The binder covers a patch of beta strands, an adjoining helix and nearby loops on a C2 domain-containing protein from Pentapetalae. This surface mixes exposed tyrosines and aliphatic side chains with charged residues. Every structure here is computed, and each gain, loss or lack of change is likewise an estimate rather than a measurement.

Target sequence: MKVSQWRRGAVALSKTDHREMASGILEVVLVDCKGIREKEFLVKMNPYVVIRYGNQECKSSVAGGEGKKPVWNEKFTFNAEYPGGEDHKYKLTFHIMDKHKISDDVFVGETIIYVKDVVSLGVETGKAELRRGKYRVVLPDKTYAGEICVAVNFTSNV

Starting design, a 74-residue minibinder: QERFREIARNIFKSEGEQRDFRRFLLLNGYGQLHNKIAAEFDGDESVSLELTEEEYQQFLEMRARFERERAELQ

Co-folded model of the target and the binder:
Amino acid sequence: MKVSQWRRGAVALSKTDHREMASGILEVVLVDCKGIREKEFLVKMNPYVVIRYGNQECKSSVAGGEGKKPVWNEKFTFNAEYPGGEDHKYKLTFHIMDKHKISDDVFVGETIIYVKDVVSLGVETGKAELRRGKYRVVLPDKTYAGEICVAVNFTSNV
Amino acid sequence: QERFREIARNIFKSEGEQRDFRRFLLLNGYGQLHNKIAAEFDGDESVSLELTEEEYQQFLEMRARFERERAELQ
Repeated sequence: MKVSQWRRGAVALSKTDHREMASGILEVVLVDCKGIREKEFLVKMNPYVVIRYGNQECKSSVAGGEGKKPVWNEKFTFNAEYPGGEDHKYKLTFHIMDKHKISDDVFVGETIIYVKDVVSLGVETGKAELRRGKYRVVLPDKTYAGEICVAVNFTSNV
Repeated sequence: QERFREIARNIFKSEGEQRDFRRFLLLNGYGQLHNKIAAEFDGDESVSLELTEEEYQQFLEMRARFERERAELQ
């Protein structure tokens, strides 16, 4: 494979600058979550999810209550660049919090989803996705206790 | 557990082949398995690499299918 651009890069860089600095939109669909052990630990809470991508942050509504399984069906968008810079990790972080009326909200657990391949493939083809799926939740003690259901879509700007 | 980590790190010799396999998983709807493999190659200790037996069987099946389809493409 001849992808060397050392000398051609000096000439071709003026033509390929857009390819090297591609961007697009990550759409995250947060569907629901549930606990694993008792099937009900999240139904005793009022959970919301803080979603981060790079320096960007979104928060879901508060769900659950009255013994109900938390359901959101909410969409969030993030700006994504490829390449994303030296320190870019291409991670979506989902921090599940329990909303409290009087005391401070409590961190319940987190999920991390890697989207570098979704973004890079989407830049090449115009769009890419992680189909709706369930991802394990890691508790503060590093054990598993639940799943969140998430889908991710990437659409290239150019 | 340790066996999966060895397999994931040594599944293919080049970054190109590893990337192609990860893309193969995405295109076939195996996002959870993709996520674990991507985390392993990134060295991220905050993502669990434990596979269920079903996930492990999916991994073996997808690897075999990927290798077969690549051989057919010449």

All mutations are in the binder, and each variant is built on and compared with the best design so far.

## Variant 1

Changing leucine 27 to aspartate, serine 46 to isoleucine and valine 47 to serine is expected to reduce affinity. On helix 2, Asp27 gives up leucine's packing against target Leu121 and its backbone hydrogen bond to Arg131. In the loop, Ile46 only grazes the target and Ser47 leaves target Ile112. Lost nonpolar contact may explain the drop, and the starting design stays.

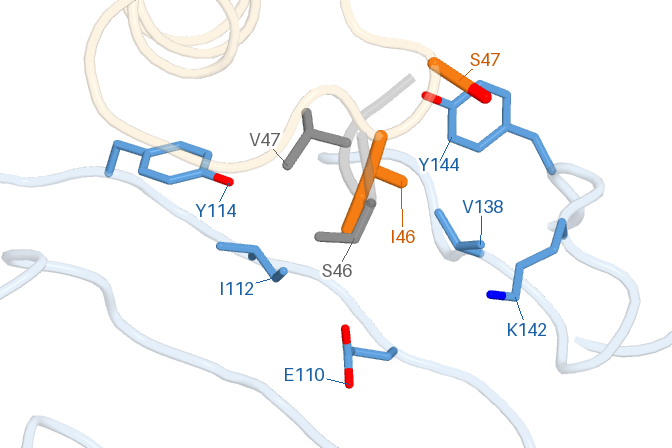
Serine 46 to isoleucine and valine 47 to serine, with old side chains gray, new ones orange and target residues, including Ile112 and Tyr144, blue. Here and below, any dashes link polar atoms that lie close in one sampled model; the discussion ignores those that don't recur across predictions.

## Variant 2

With arginine 19 to glutamine, predicted binding is essentially unchanged. Either side chain only brushes target Asp117 from helix 2, so this charge seems dispensable. The mutation is not kept.

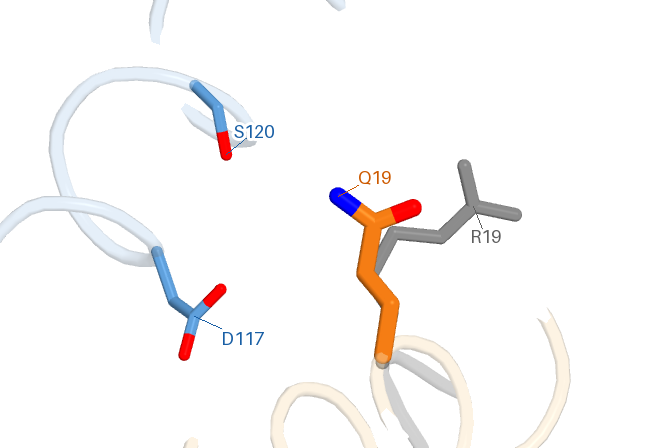
Arginine 19 to glutamine, with target Asp117 and Ser120.

## Variant 3

Leucine 27 to methionine, glutamine 32 to tryptophan and threonine 52 to glutamine together leave the prediction about level. Met27 preserves leucine's contacts. Trp32 loses glutamine's hold on target Lys134 and Tyr135, while binder Glu55 gains a salt bridge to target Arg136, which Gln52 skims. These effects may cancel, and none of the mutations is retained.

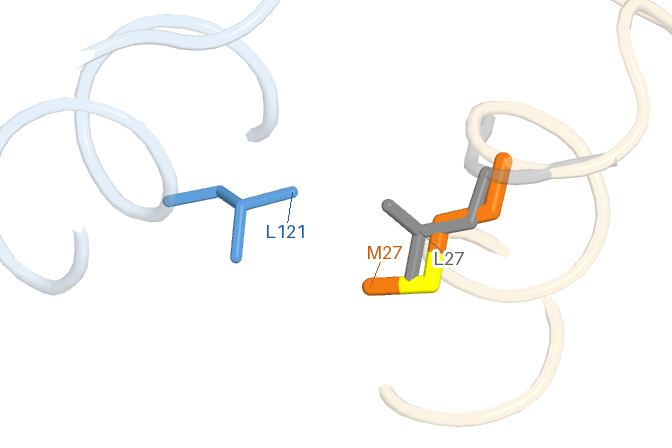
Leucine 27 to methionine, with target Leu121.

## Variant 4

Phenylalanine 24 to threonine with glutamine 32 to proline comes out ahead in the prediction. Position 24 has no lasting target contact either way. Pro32 trades glutamine's hydrogen bond to the target Lys134 backbone for packing against Gly133, and still meets Tyr135. Proline often suits the start of a helix, here helix 3, although neither mutation is tested alone. Both carry forward.

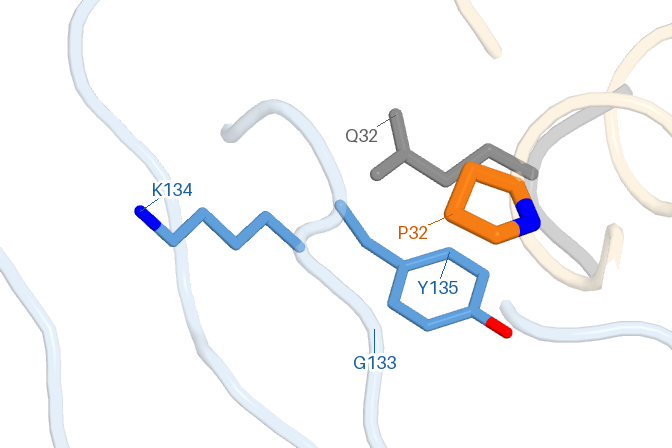
Glutamine 32 to proline, with target Gly133, Lys134 and Tyr135.

## Variant 5

Serine 48 to proline makes no clear difference to predicted binding. This loop residue still rests on target Tyr144 and now reaches Arg136, apparently to little effect. Serine stays.

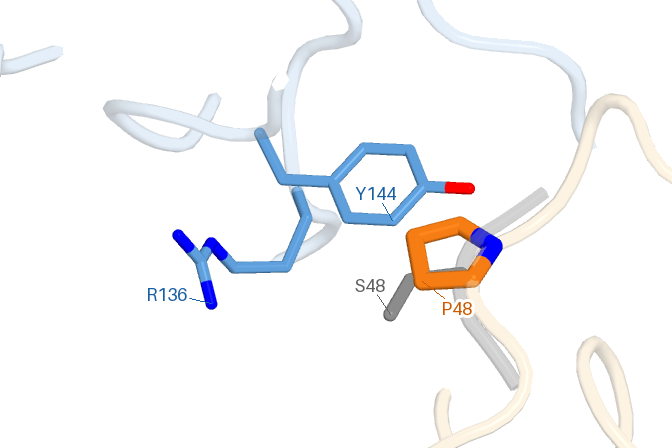
Serine 48 to proline, with target Arg136 and Tyr144.

## Variant 6

After proline 32 to tyrosine, aspartate 42 to alanine and threonine 52 to serine, predicted binding is reduced. Tyr32 loses proline's close fit against target Gly133 and Tyr135. Ala42, on helix 3, still touches target Tyr114 but cannot hydrogen bond to it, and Ser52 makes only glancing contact. All are discarded.

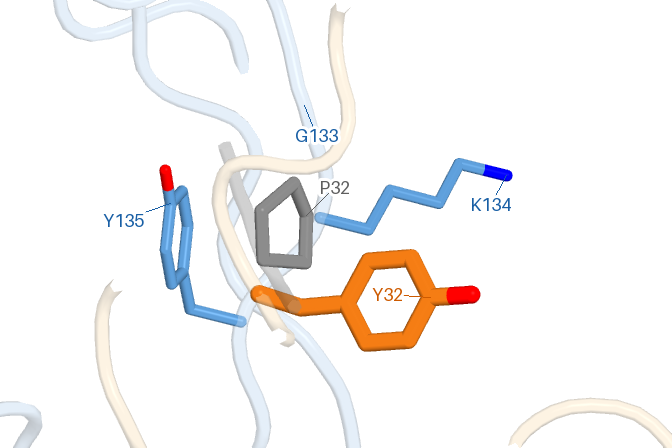
Proline 32 to tyrosine, with target Gly133, Lys134 and Tyr135.

## Variant 7

Aspartate 42 to alanine, paired with arginine 65 to glutamate, has little effect on expected affinity. The hydrogen bond to target Tyr114 again disappears, while position 65, on helix 4, stays off the interface. This suggests that Ala42 is not the main problem in variant 6. Neither mutation is kept.

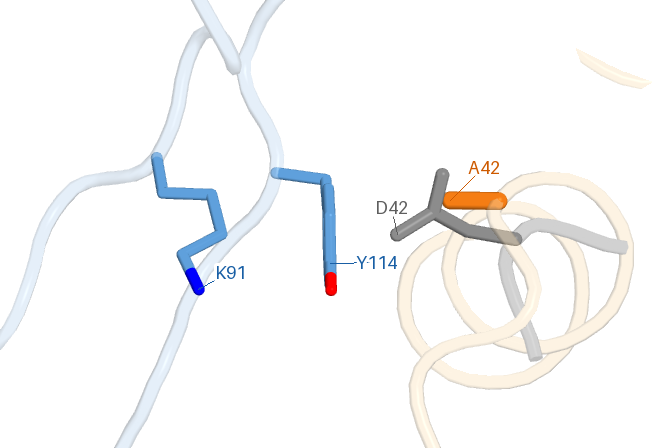
Aspartate 42 to alanine, with target Lys91 and Tyr114.

## Variant 8

Combining leucine 26 to isoleucine, histidine 34 to tyrosine and serine 46 to arginine is expected to enhance affinity. On helix 2, Ile26 keeps leucine's contacts with target Asp117, Val118 and Leu130. On helix 3, Tyr34 retains histidine's hydrogen bond to target Asp117 and adds packing on Tyr114 and Leu130.

Where Ser46 meets only target Ile112, Arg46 also lies against Val138, forms a salt bridge with Glu110 and makes a backbone hydrogen bond to Thr111. The broader coverage plausibly outweighs the like charge of nearby target Lys91. The mutations share the credit and join the best design so far.

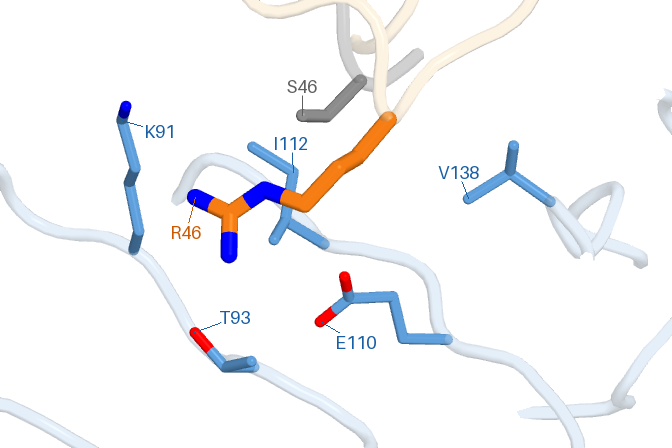
Serine 46 to arginine, with target Lys91, Glu110, Ile112 and Val138.

## Variant 9

Serine 48 to valine falls behind in the prediction. Both side chains now pack against target Arg136 and Tyr144, but with valine, binder Glu45 loses its backbone hydrogen bond to Tyr144 and binder Arg46 leaves target Val138. The branched side chain may unsettle the loop, so serine remains.

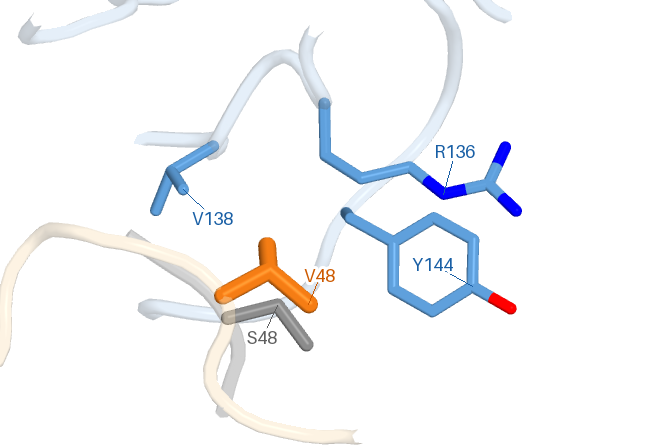
Serine 48 to valine, with target Arg136, Val138 and Tyr144.

## Variant 10

Isoleucine 26 to tryptophan plus asparagine 35 to histidine is expected to reduce affinity sharply. The complex cannot be modelled reliably, so the new contacts are unknown. Larger rings might crowd the place of Ile26 against target Val118 and Leu130, or break the hydrogen bonds from Asn35, on helix 3, to the target backbone at Ile112 and Tyr114. Both are dropped.

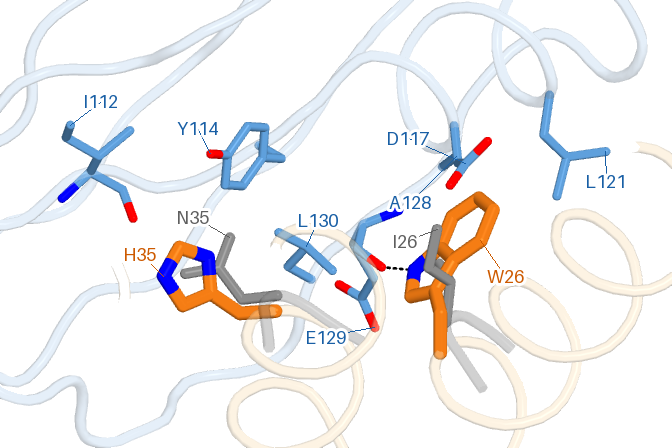
Isoleucine 26 to tryptophan and asparagine 35 to histidine, with target Ile112, Tyr114, Leu121 and Leu130.

## Variant 11

With leucine 27 to glutamine, asparagine 35 to glutamine and aspartate 42 to tyrosine, predicted binding is reduced. The longer Gln35 still bonds to the target backbone at Ile112, but not at Tyr114. Gln27 loses the backbone bond to target Arg131, and Tyr42 forfeits aspartate's polar links to target Lys91 and Tyr114. Any of these losses could contribute, and the variant is set aside.

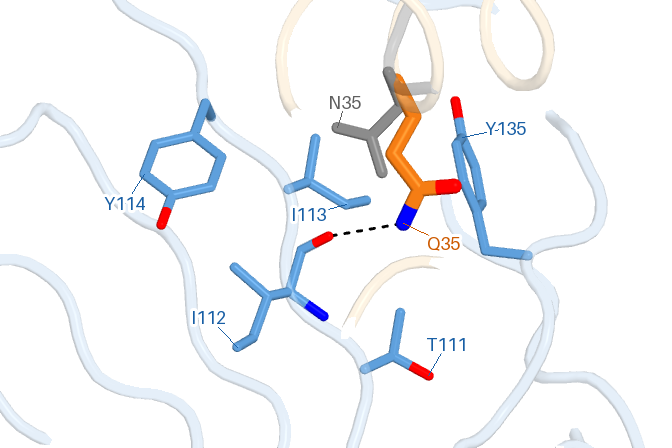
Asparagine 35 to glutamine, with target Ile112, Tyr114 and Tyr135.

## Variant 12

Glycine 31 to tryptophan with alanine 39 to isoleucine, both on helix 3, comes out far behind in the prediction. Where glycine hardly meets the target, Trp31 packs on its Leu130 and Arg131 and bonds to its Glu129 backbone. However, binder Pro32 comes away from target Gly133 and Tyr135, suggesting that added bulk shifts the helix. Ile39 touches target Tyr114 as alanine does. Neither carries forward.

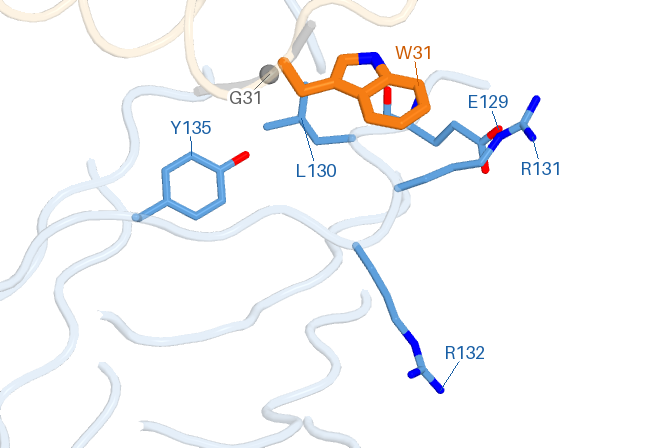
Glycine 31 to tryptophan, with target Glu129, Leu130, Arg131 and Tyr135.

## Variant 13

Arginine 23 to phenylalanine leaves expected affinity about the same. From helix 2, arginine bonds to target Ser120, packs on Leu121 and pairs with Glu124, whereas phenylalanine merely rests against Asp117. The contacts do not explain why this costs so little. Arginine stays.

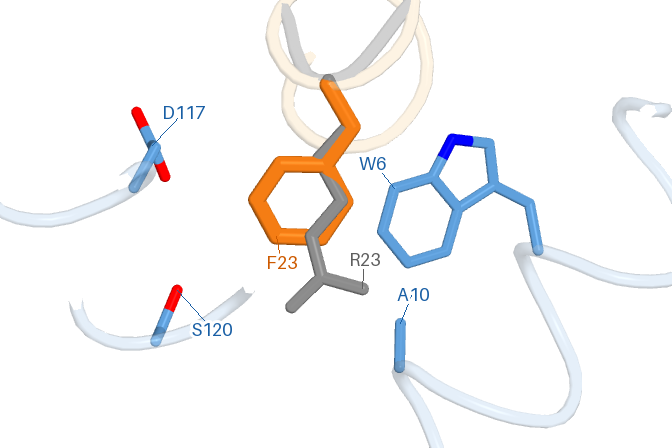
Arginine 23 to phenylalanine, the old binder overlaid on the new pose, with target Asp117 and Ser120.

## Variant 14

Predicted binding is greatly reduced by proline 32 to valine with asparagine 35 to phenylalanine. Val32 keeps proline's partners. Phe35 packs on target Ile112, Ile113 and Tyr135 but cannot make asparagine's hydrogen bonds, probably leaving target backbone groups unsatisfied. The pair is discarded.

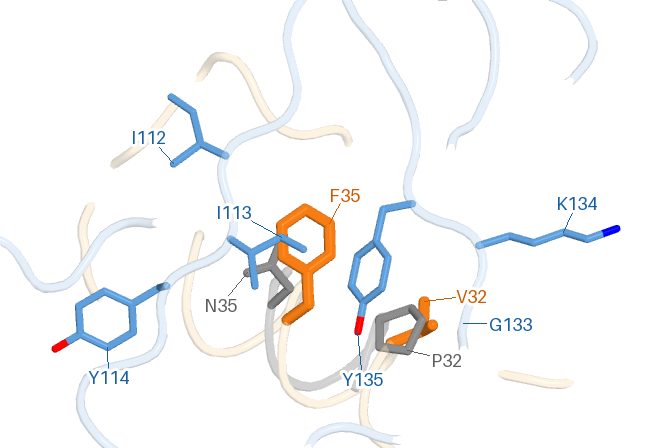
Proline 32 to valine and asparagine 35 to phenylalanine, with target Ile112, Tyr114, Gly133 and Tyr135.

## Variant 15

Proline 32 to leucine with asparagine 35 to isoleucine brings a large drop in predicted affinity. Leu32 still meets target Gly133 and Tyr135, and Ile35 packs widely, reaching target Leu130, but the bonds to the target backbone are gone. Nonpolar contact seems a poor substitute, though losing proline may also matter. Neither is kept.

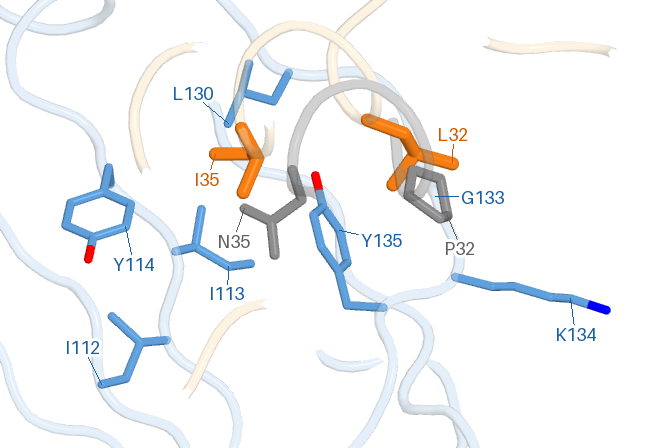
Proline 32 to leucine and asparagine 35 to isoleucine, with target Ile113, Tyr114, Leu130 and Tyr135.

## Variant 16

With tyrosine 34 to methionine, predicted binding is improved. Met34 gives up tyrosine's contacts with target Tyr114 and Asp117, including the hydrogen bond, and packs only on Leu130. Binder Ile26 takes over from Leu27 against target Leu121. A flexible nonpolar side chain may let the helices settle better, though the contacts alone do not explain the gain. Methionine is kept.

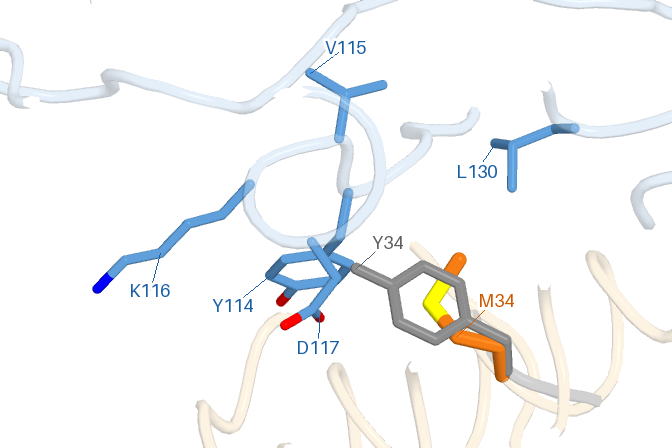
Tyrosine 34 to methionine, with target Tyr114, Asp117 and Leu130.

## What the target wants

Variant 16 is the best design overall, far ahead of the start in the prediction and with a confidently modelled interface. It carries Thr24, Ile26, Pro32, Met34 and Arg46.

Final design: QERFREIARNIFKSEGEQRDFRRTLILNGYGPLMNKIAAEFDGDERVSLELTEEEYQQFLEMRARFERERAELQ

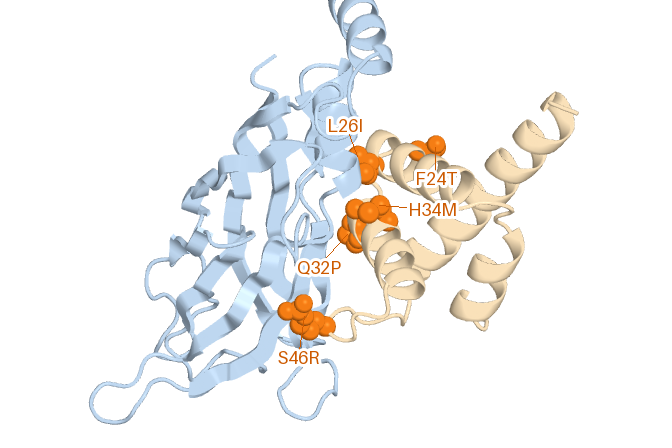
The final complex, with the target pale blue, the binder pale orange and side chains that differ from the start as orange spheres.

The predictions favor aliphatic side chains at binder positions 26 and 34, against the target patch of Val118, Leu121 and Leu130, and proline at 32, against target Gly133 and Tyr135. They favor keeping binder Asn35, whose short amide bonds to the target backbone at Ile112 and Tyr114. Every variant replacing it falls behind, although each includes other mutations. In the binder loop, the preferred design lays Arg46 across target Glu110, Ile112 and Val138, with serine at 48, where proline also appears tolerable.

Binder Arg22 pairs with target Asp117 but is never varied, while the polar contacts of binder Arg23 and Asp42 appear replaceable. The predictions argue against valine at 48 and, less directly, against aspartate or glutamine at 27, tryptophan at 26 or 31, and trading the hydrogen bonds at 35 for hydrophobic bulk.